Side-chain substitutions in a minibinder against a bacterial ABC transporter domain-containing protein

The surface that the binder covered on this bacterial ABC transporter domain-containing protein was made up mostly of helices and loops. It combined aromatic and aliphatic side chains with several small alanines and a scattering of charged and polar groups. The binder was a helical miniprotein of 65 residues.

Target sequence: MSEILKLKSVSRHFSGLKALSDVSLSIAKGEVLGLIGPNGAGKTTLVNVVTGVTPASSGTVTFAGQDITRVKTYQSARLGLSRTFQIVQPFAELSALDNVAAAALFSQPNESLKSARESARERLAFVGLEAQSDQPAATLTLAMRKRLELAKALAMRPKLLFLDEVNAGLNSAEVERATRLIHELAASGITIVMIEHLMKVVLNVCTRIVVLHNGRLIADGLPRDVIKNPAVVEAYLGQQYAQRAGAHG

Starting binder sequence: MSETVKQIVMGFFFAVYGIDIDVPEEEAKEAVDDIFDDNPDLQGENAEEDKAEILREILELLEAR

Computed backbone of the complex, before any changes:
Amino acid sequence: MSEILKLKSVSRHFSGLKALSDVSLSIAKGEVLGLIGPNGAGKTTLVNVVTGVTPASSGTVTFAGQDITRVKTYQSARLGLSRTFQIVQPFAELSALDNVAAAALFSQPNESLKSARESARERLAFVGLEAQSDQPAATLTLAMRKRLELAKALAMRPKLLFLDEVNAGLNSAEVERATRLIHELAASGITIVMIEHLMKVVLNVCTRIVVLHNGRLIADGLPRDVIKNPAVVEAYLGQQYAQRAGAHG
Amino acid sequence: MSETVKQIVMGFFFAVYGIDIDVPEEEAKEAVDDIFDDNPDLQGENAEEDKAEILREILELLEAR
């Protein structure tokens, strides 16, 4: 029942464009929250504001009882906010193992490199990449790079993990593997916020869905209720629907 | 500082920020400063020179992408 993240009246402007408008949202510890909406709805901006990549123009962000509204990205990571990135490009100068070990080493005080590498090997095994530990990260396939990115984020020992389109570009077998990993992470008690376009995945793993449209939250509830919400349906089908509706006047 | 440790600090920076985030130079400097402040093993007589070298290489990598 404890709240882990709270946005209160959060807005973000870019030269007059309102990427987020008066967004209020509370996330309980242990939730698997689907953050969905049409392209351009503000989903990535919301993640960037929470993680400190982009400051809020107004409003407050509270994480684990601490005001993090002005906390920068490095410090938010140290507080337990981890994220994967939509474009995955591991640090090419390091092996897969040392990409993950770097995340482990500097996310905890007094971590030794030996201990960080041990933790990294465990994370690689979790995502199915242990056999690739000593490979240069640059040689991994797209599917493997996405799993490596997940291992890196997990090595930071997150309390809250943002997954940004982790299934994009994957075939159906790869999507099933990623979905099973998300289930295992949820079962371990990590709070997850997932940006995902595949509704089958969202309905499979998410306990709650929130919908952004034009920078505003338009729905928040159980997955089955949200997908039937007329405002949500209209937001996703709006251009097609508006075009056909406009033709009839 | 050894090349290996330098590469690991840079690897951590990019694990936090990702490769496609445009990080302003001042924020990158703050992050490097914070990494050193939080990790006593990195602090020594040459810490300021090490930070400057790491920051320069980070900015070069960001520019080259």

All structures here were computed, and every outcome reflects a predicted assessment of the interface, not a measured affinity. Each design carried one substitution and was compared with the working design, meaning the best variant up to that point.

The first design made the substitution D38N in the binder's second helix, where the aspartate had formed a hydrogen bond with target Y74 and a salt bridge with target R78. Computed binding went up sharply, and this became the working design. The asparagine gave up both bonds but still lay against R78, and its backbone hydrogen bonded to that of target N110. Elsewhere, binder E30 gained a salt bridge to target K72, binder V16 and E30 replaced F12 and I35 against target Y74, and binder I8 left target L113. The benefit may have come from this broader resettling more than from any single bond.

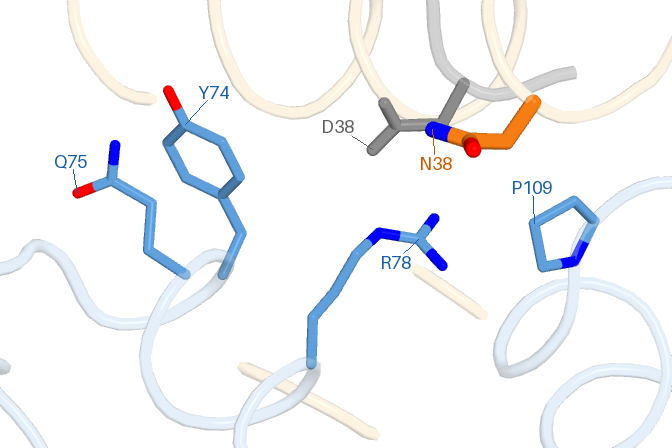
D38N beside target Y74, Q75, R78 and P109, with the old side chain in gray, the new one in orange and target residues in blue. Only one of the repeated predictions is pictured each time, with dashes for its possible hydrogen bonds; a bond that most other predictions lack is treated as absent in the text.

One helical turn earlier, D34G replaced a binder aspartate that touched target Y74 and formed a salt bridge with R78. The substitution was predicted to be highly damaging. Glycine made no lasting contact with the target. Losing the charge pair and the packing probably mattered, and glycine's flexibility may also have weakened the helix.

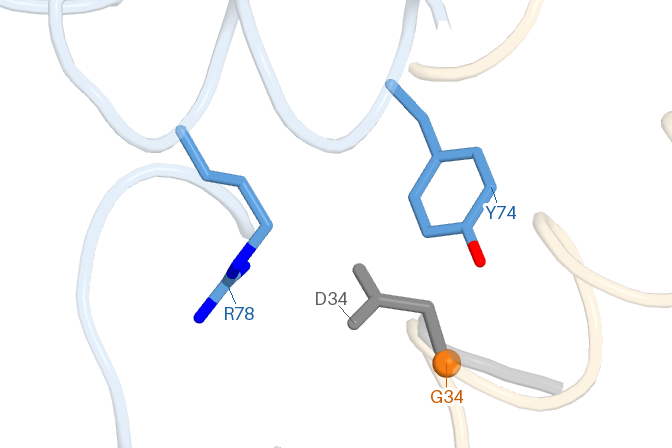
D34G with target Y74 and R78.

A31T changed a binder alanine in the same helix that rested on target Y74. It was predicted to impair binding. Threonine touched the same tyrosine, so the contacts offered no explanation, although a branched side chain may have fitted less comfortably there than a methyl group.

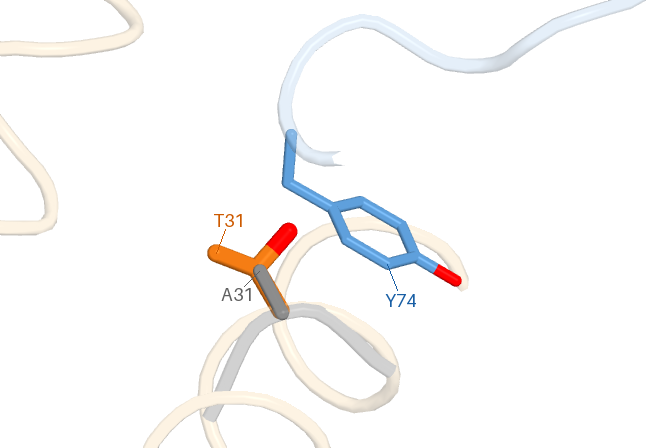
A31T next to target Y74.

In the binder's first helix, V9I lengthened a side chain that lay against target F106. Computed binding stayed about level, and valine was retained. Isoleucine met the same ring, while binder V16 lost touch with target Y74. The extra carbon apparently found nothing useful to cover.

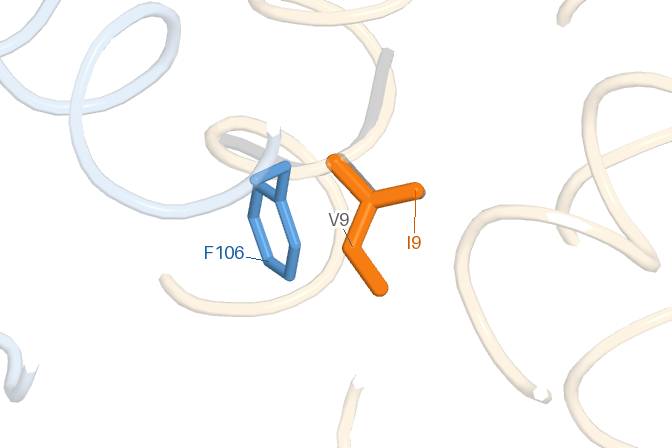
V9I next to target F106.

The neighboring substitution M10V shortened a binder methionine in contact with target F91. It was predicted to be tolerated, but brought no gain and was not carried forward. Valine still reached F91, although the contact between binder V16 and target Y74 again lapsed. A smaller hydrophobic group seemed sufficient here.

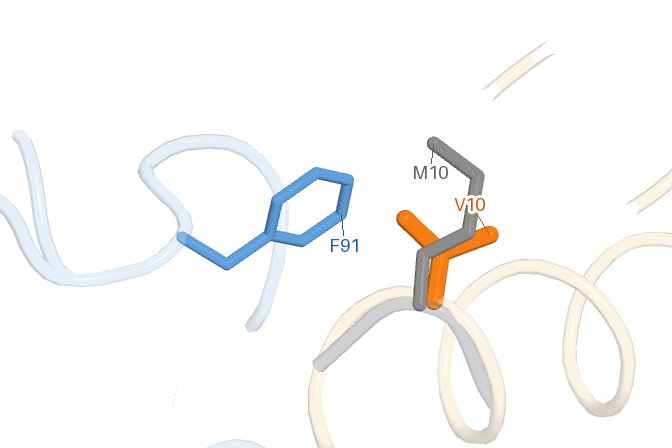
M10V with target F91.

E27D altered a glutamate in the binder's second helix that lay along target K72 and hydrogen bonded to the backbone of T73. Computed binding went down steeply. Aspartate formed a salt bridge with K72 but lost the bond to T73. Since the charge was unchanged, the likely problem was that the shorter side chain could not reach the target backbone.

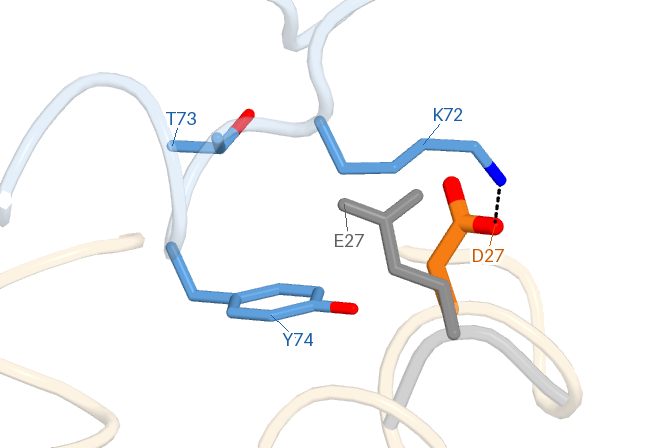
E27D beside target K72, T73 and Y74.

F14Y added a hydroxyl to a ring in the binder's first helix that sat against target P90 and F91. This was predicted to be damaging. Tyrosine kept only F91, and binder I8 and D20 parted from target F106 and I87, respectively. The polar hydroxyl may have suited this nonpolar patch poorly and shifted the binder.

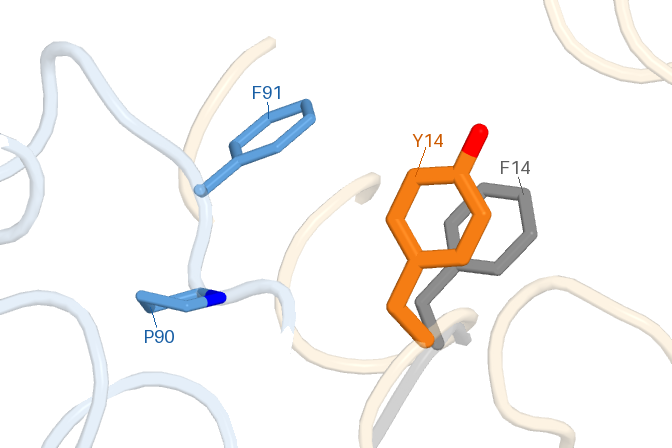
F14Y with target P90 and F91.

In the loop after the binder's first helix, D20I replaced an aspartate that touched target I87. Computed binding hardly moved, so the working design stood. Isoleucine covered target F85 as well as I87, and binder I8 reached target L113. Why the added hydrophobic contact brought no benefit was unclear.

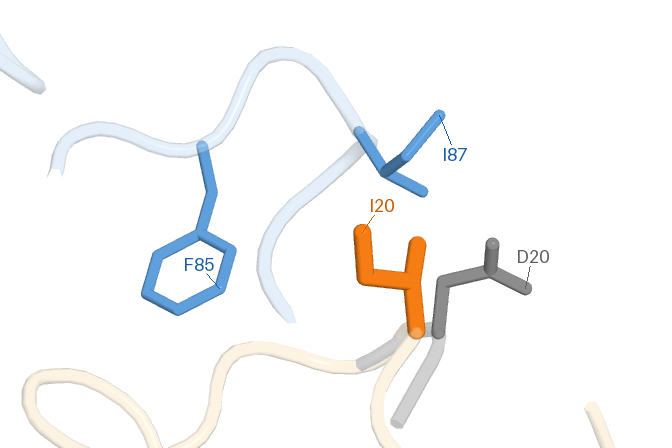
D20I near target F85 and I87.

L42M exchanged a binder loop leucine that leaned on target F106. The substitution was predicted to be neutral and was set aside. Methionine held the same contact, while binder V16 slipped off target Y74. The two similarly sized hydrophobic residues appeared interchangeable at this position.

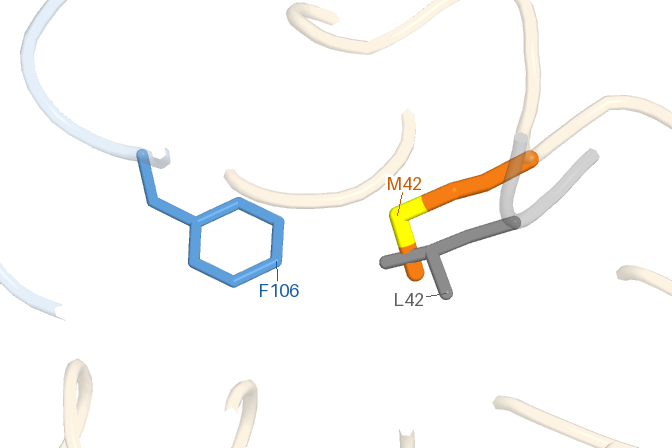
L42M beside target F106.

D34E returned to the binder aspartate that lay against target Y74 and paired with R78. It was predicted to impair binding severely. Glutamate preserved the salt bridge and the Y74 contact, but lay against target F106 in place of R78. Binder I8 moved from target F106 to L113, and binder Q7 picked up target F91. Together with D34G, this suggested that the site needed an acid of aspartate's particular length, and that charge alone was not enough.

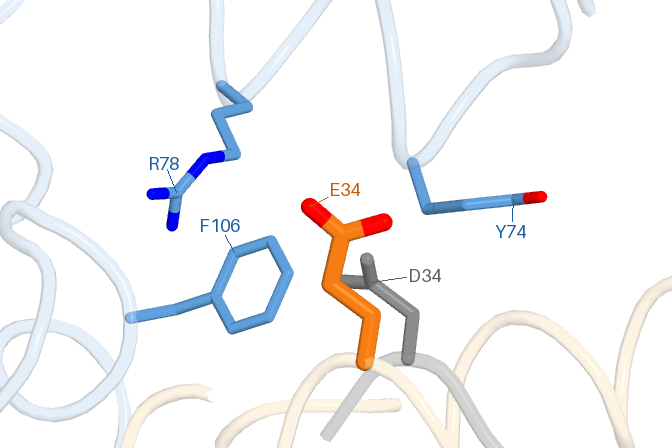
D34E among target Y74, R78 and F106.

V16I enlarged a valine in the binder's first helix that nestled against target T73, Y74 and A77. Computed binding was essentially unchanged, and valine stayed. Isoleucine kept those neighbors and extended to target M156, so the site seemed to have room for a slightly larger hydrophobic group without rewarding it.

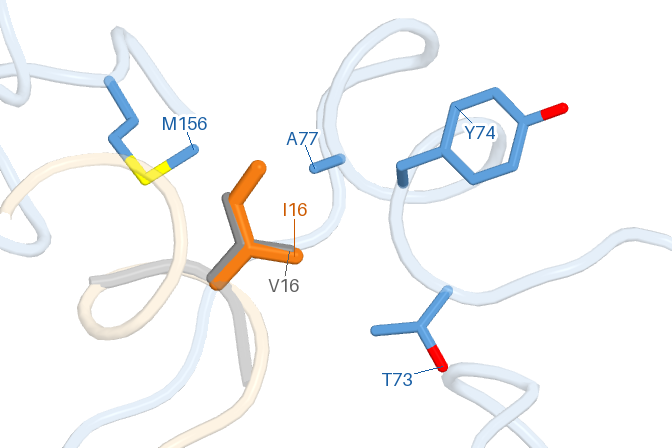
V16I with target T73, Y74, A77 and M156.

With E27S, the binder glutamate that touched target K72 and bonded to the T73 backbone became a small, uncharged residue. A large drop in computed binding followed. Serine only grazed target K72 and Y74. Both shorter residues tried here lost the backbone hydrogen bond, which supported the idea that glutamate's reach was important.

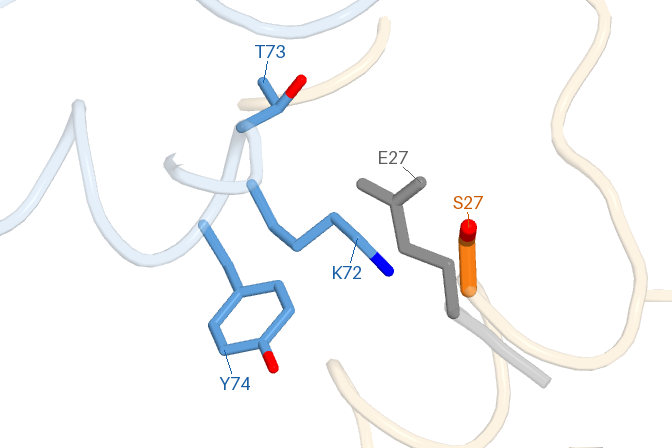
E27S near target K72, T73 and Y74.

I21P replaced a binder loop isoleucine that contacted target V53 and F85. Computed binding went down. Proline had no consistent partner on the target, binder D20 lost target I87, and binder I8 traded target F106 for L113. The substitution probably removed a hydrophobic anchor, and proline's restricted backbone may have reshaped the loop.

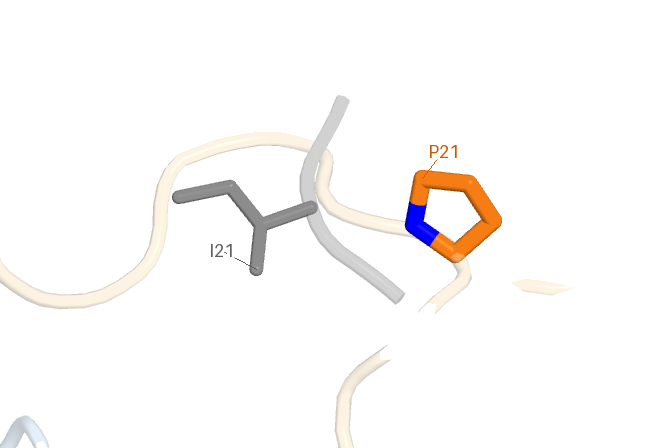
I21P, with the old binder laid onto the new pose and no target residue close enough to be drawn.

Early in the binder's first helix, Q7V changed a glutamine that rested against target L94. Valine was predicted to be tolerated without advantage, and glutamine was kept. The new side chain touched target F91 in addition to L94, which suggested that this position could accept either a polar or a nonpolar residue.

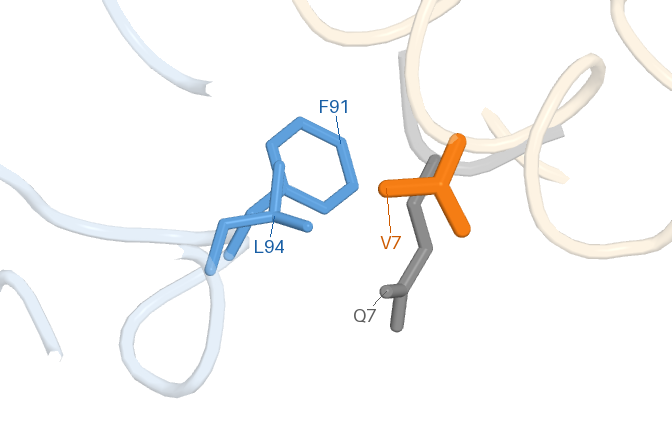
Q7V with target F91 and L94.

V16E put an acid in place of the binder valine that met target T73, Y74 and A77. The change was predicted to be very damaging. Glutamate stayed against Y74 and A77 but lost T73. Given that isoleucine had been accepted, the likely cost was partly burying a charge with no partner to compensate for it.

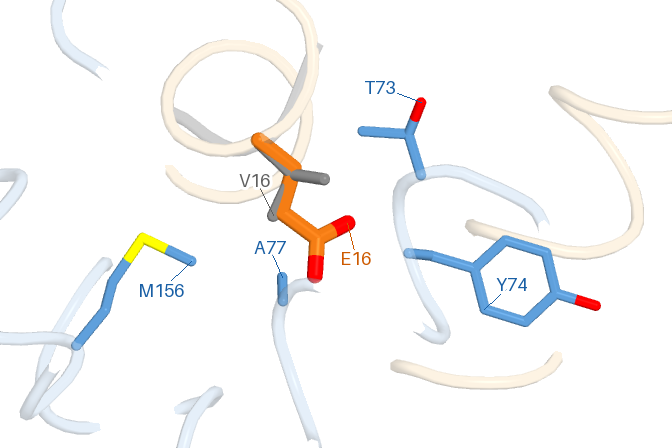
V16E among target T73, Y74, A77 and M156.

I35W introduced tryptophan into the binder's second helix, where isoleucine had touched target F106. Computed binding fell a long way. Tryptophan also contacted F106, but binder I8 left that ring for target D98 and L113. The bulky indole may have crowded the interface, though the contacts alone did not account for so large an effect.

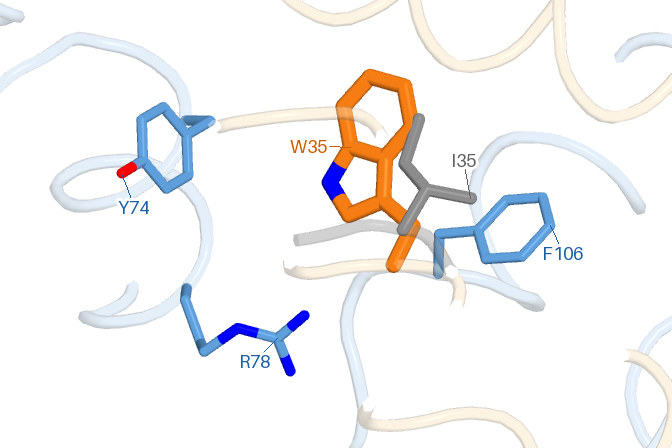
I35W beside target Y74, R78 and F106.

F12A removed a ring from the binder's first helix that had lain against target A103, F106 and S107. It was predicted to improve binding, and the variant became the working design, with D38N retained. Alanine sat against target A102, L105 and F106. Binder Q7, I8 and A15 gained contacts with target F91, D98 and A103, respectively, while binder I8 and V9 left target F106 and binder V16 left target Y74. A small residue plausibly let the binder helix settle more snugly against this alanine-rich target helix.

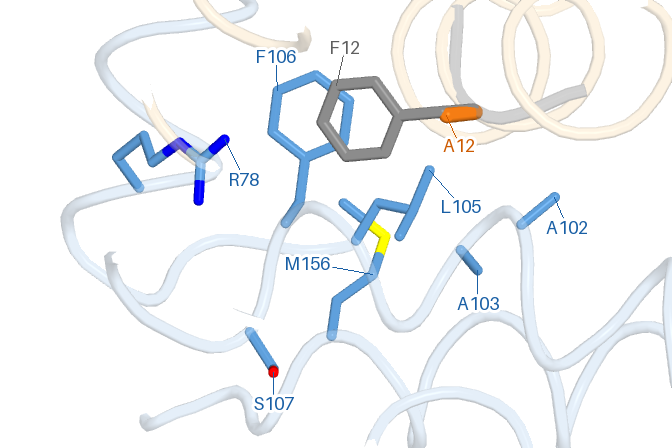
F12A with nearby target residues, including A102, A103, L105, F106 and S107.

N39Y changed a binder asparagine, in the loop after the second helix, that touched target L105. It was predicted to impair binding and was not kept. Tyrosine retained L105, reached target E111 and S112, and hydrogen bonded to the backbone of A104. Binder V16, D34 and I35 also gained contacts, but binder Y17 and E27 no longer lay against target Y74, and binder I21 lost target F85. Accommodating the ring may have cost more elsewhere than it gained locally.

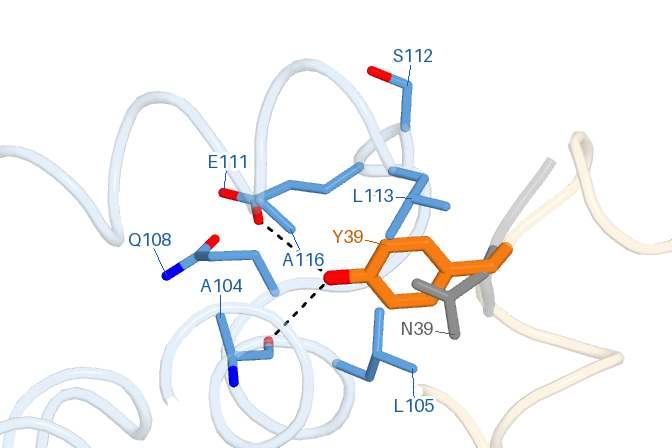
N39Y with nearby target residues, including A104, L105, E111 and S112.

The best design overall combined D38N and F12A. Its computed binding was far above that of the starting design, and its interface was predicted with confidence.

Final binder sequence: MSETVKQIVMGAFFAVYGIDIDVPEEEAKEAVDDIFDNNPDLQGENAEEDKAEILREILELLEAR

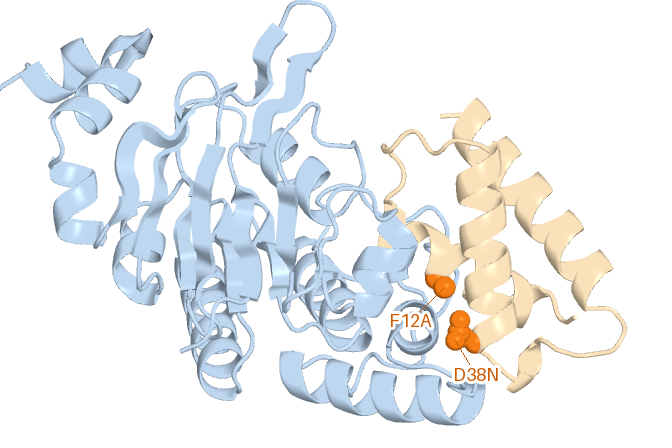
The whole final complex, with the target in pale blue, the binder in pale orange and the side chains that differ from the start as orange spheres.

Around target K72 to R78, the predictions favored acids of closely matched length: glutamate at binder position 27 to reach the target T73 backbone, and aspartate at 34 to pair with target R78. Neutral asparagine was preferred to aspartate at binder position 38. Alanine did better than the larger alternative both at position 12, facing target A102, L105 and F106, and at 31, facing target Y74. Hydrophobic contact appeared to rest on binder F14 against target P90 and F91, valine or isoleucine at 16 against target T73 and A77, I21 against target V53 and F85, and I35 against target F106. Binder positions 7, 9, 10, 20 and 42 each accepted the one hydrophobic replacement tried.

The predictions argued against shortening binder E27, resizing D34, or introducing an acid at 16, a hydroxyl at 14, proline at 21 or a large aromatic ring at 35 or 39. On this surface they favored side chains that fitted their sites over those that simply touched more of the target.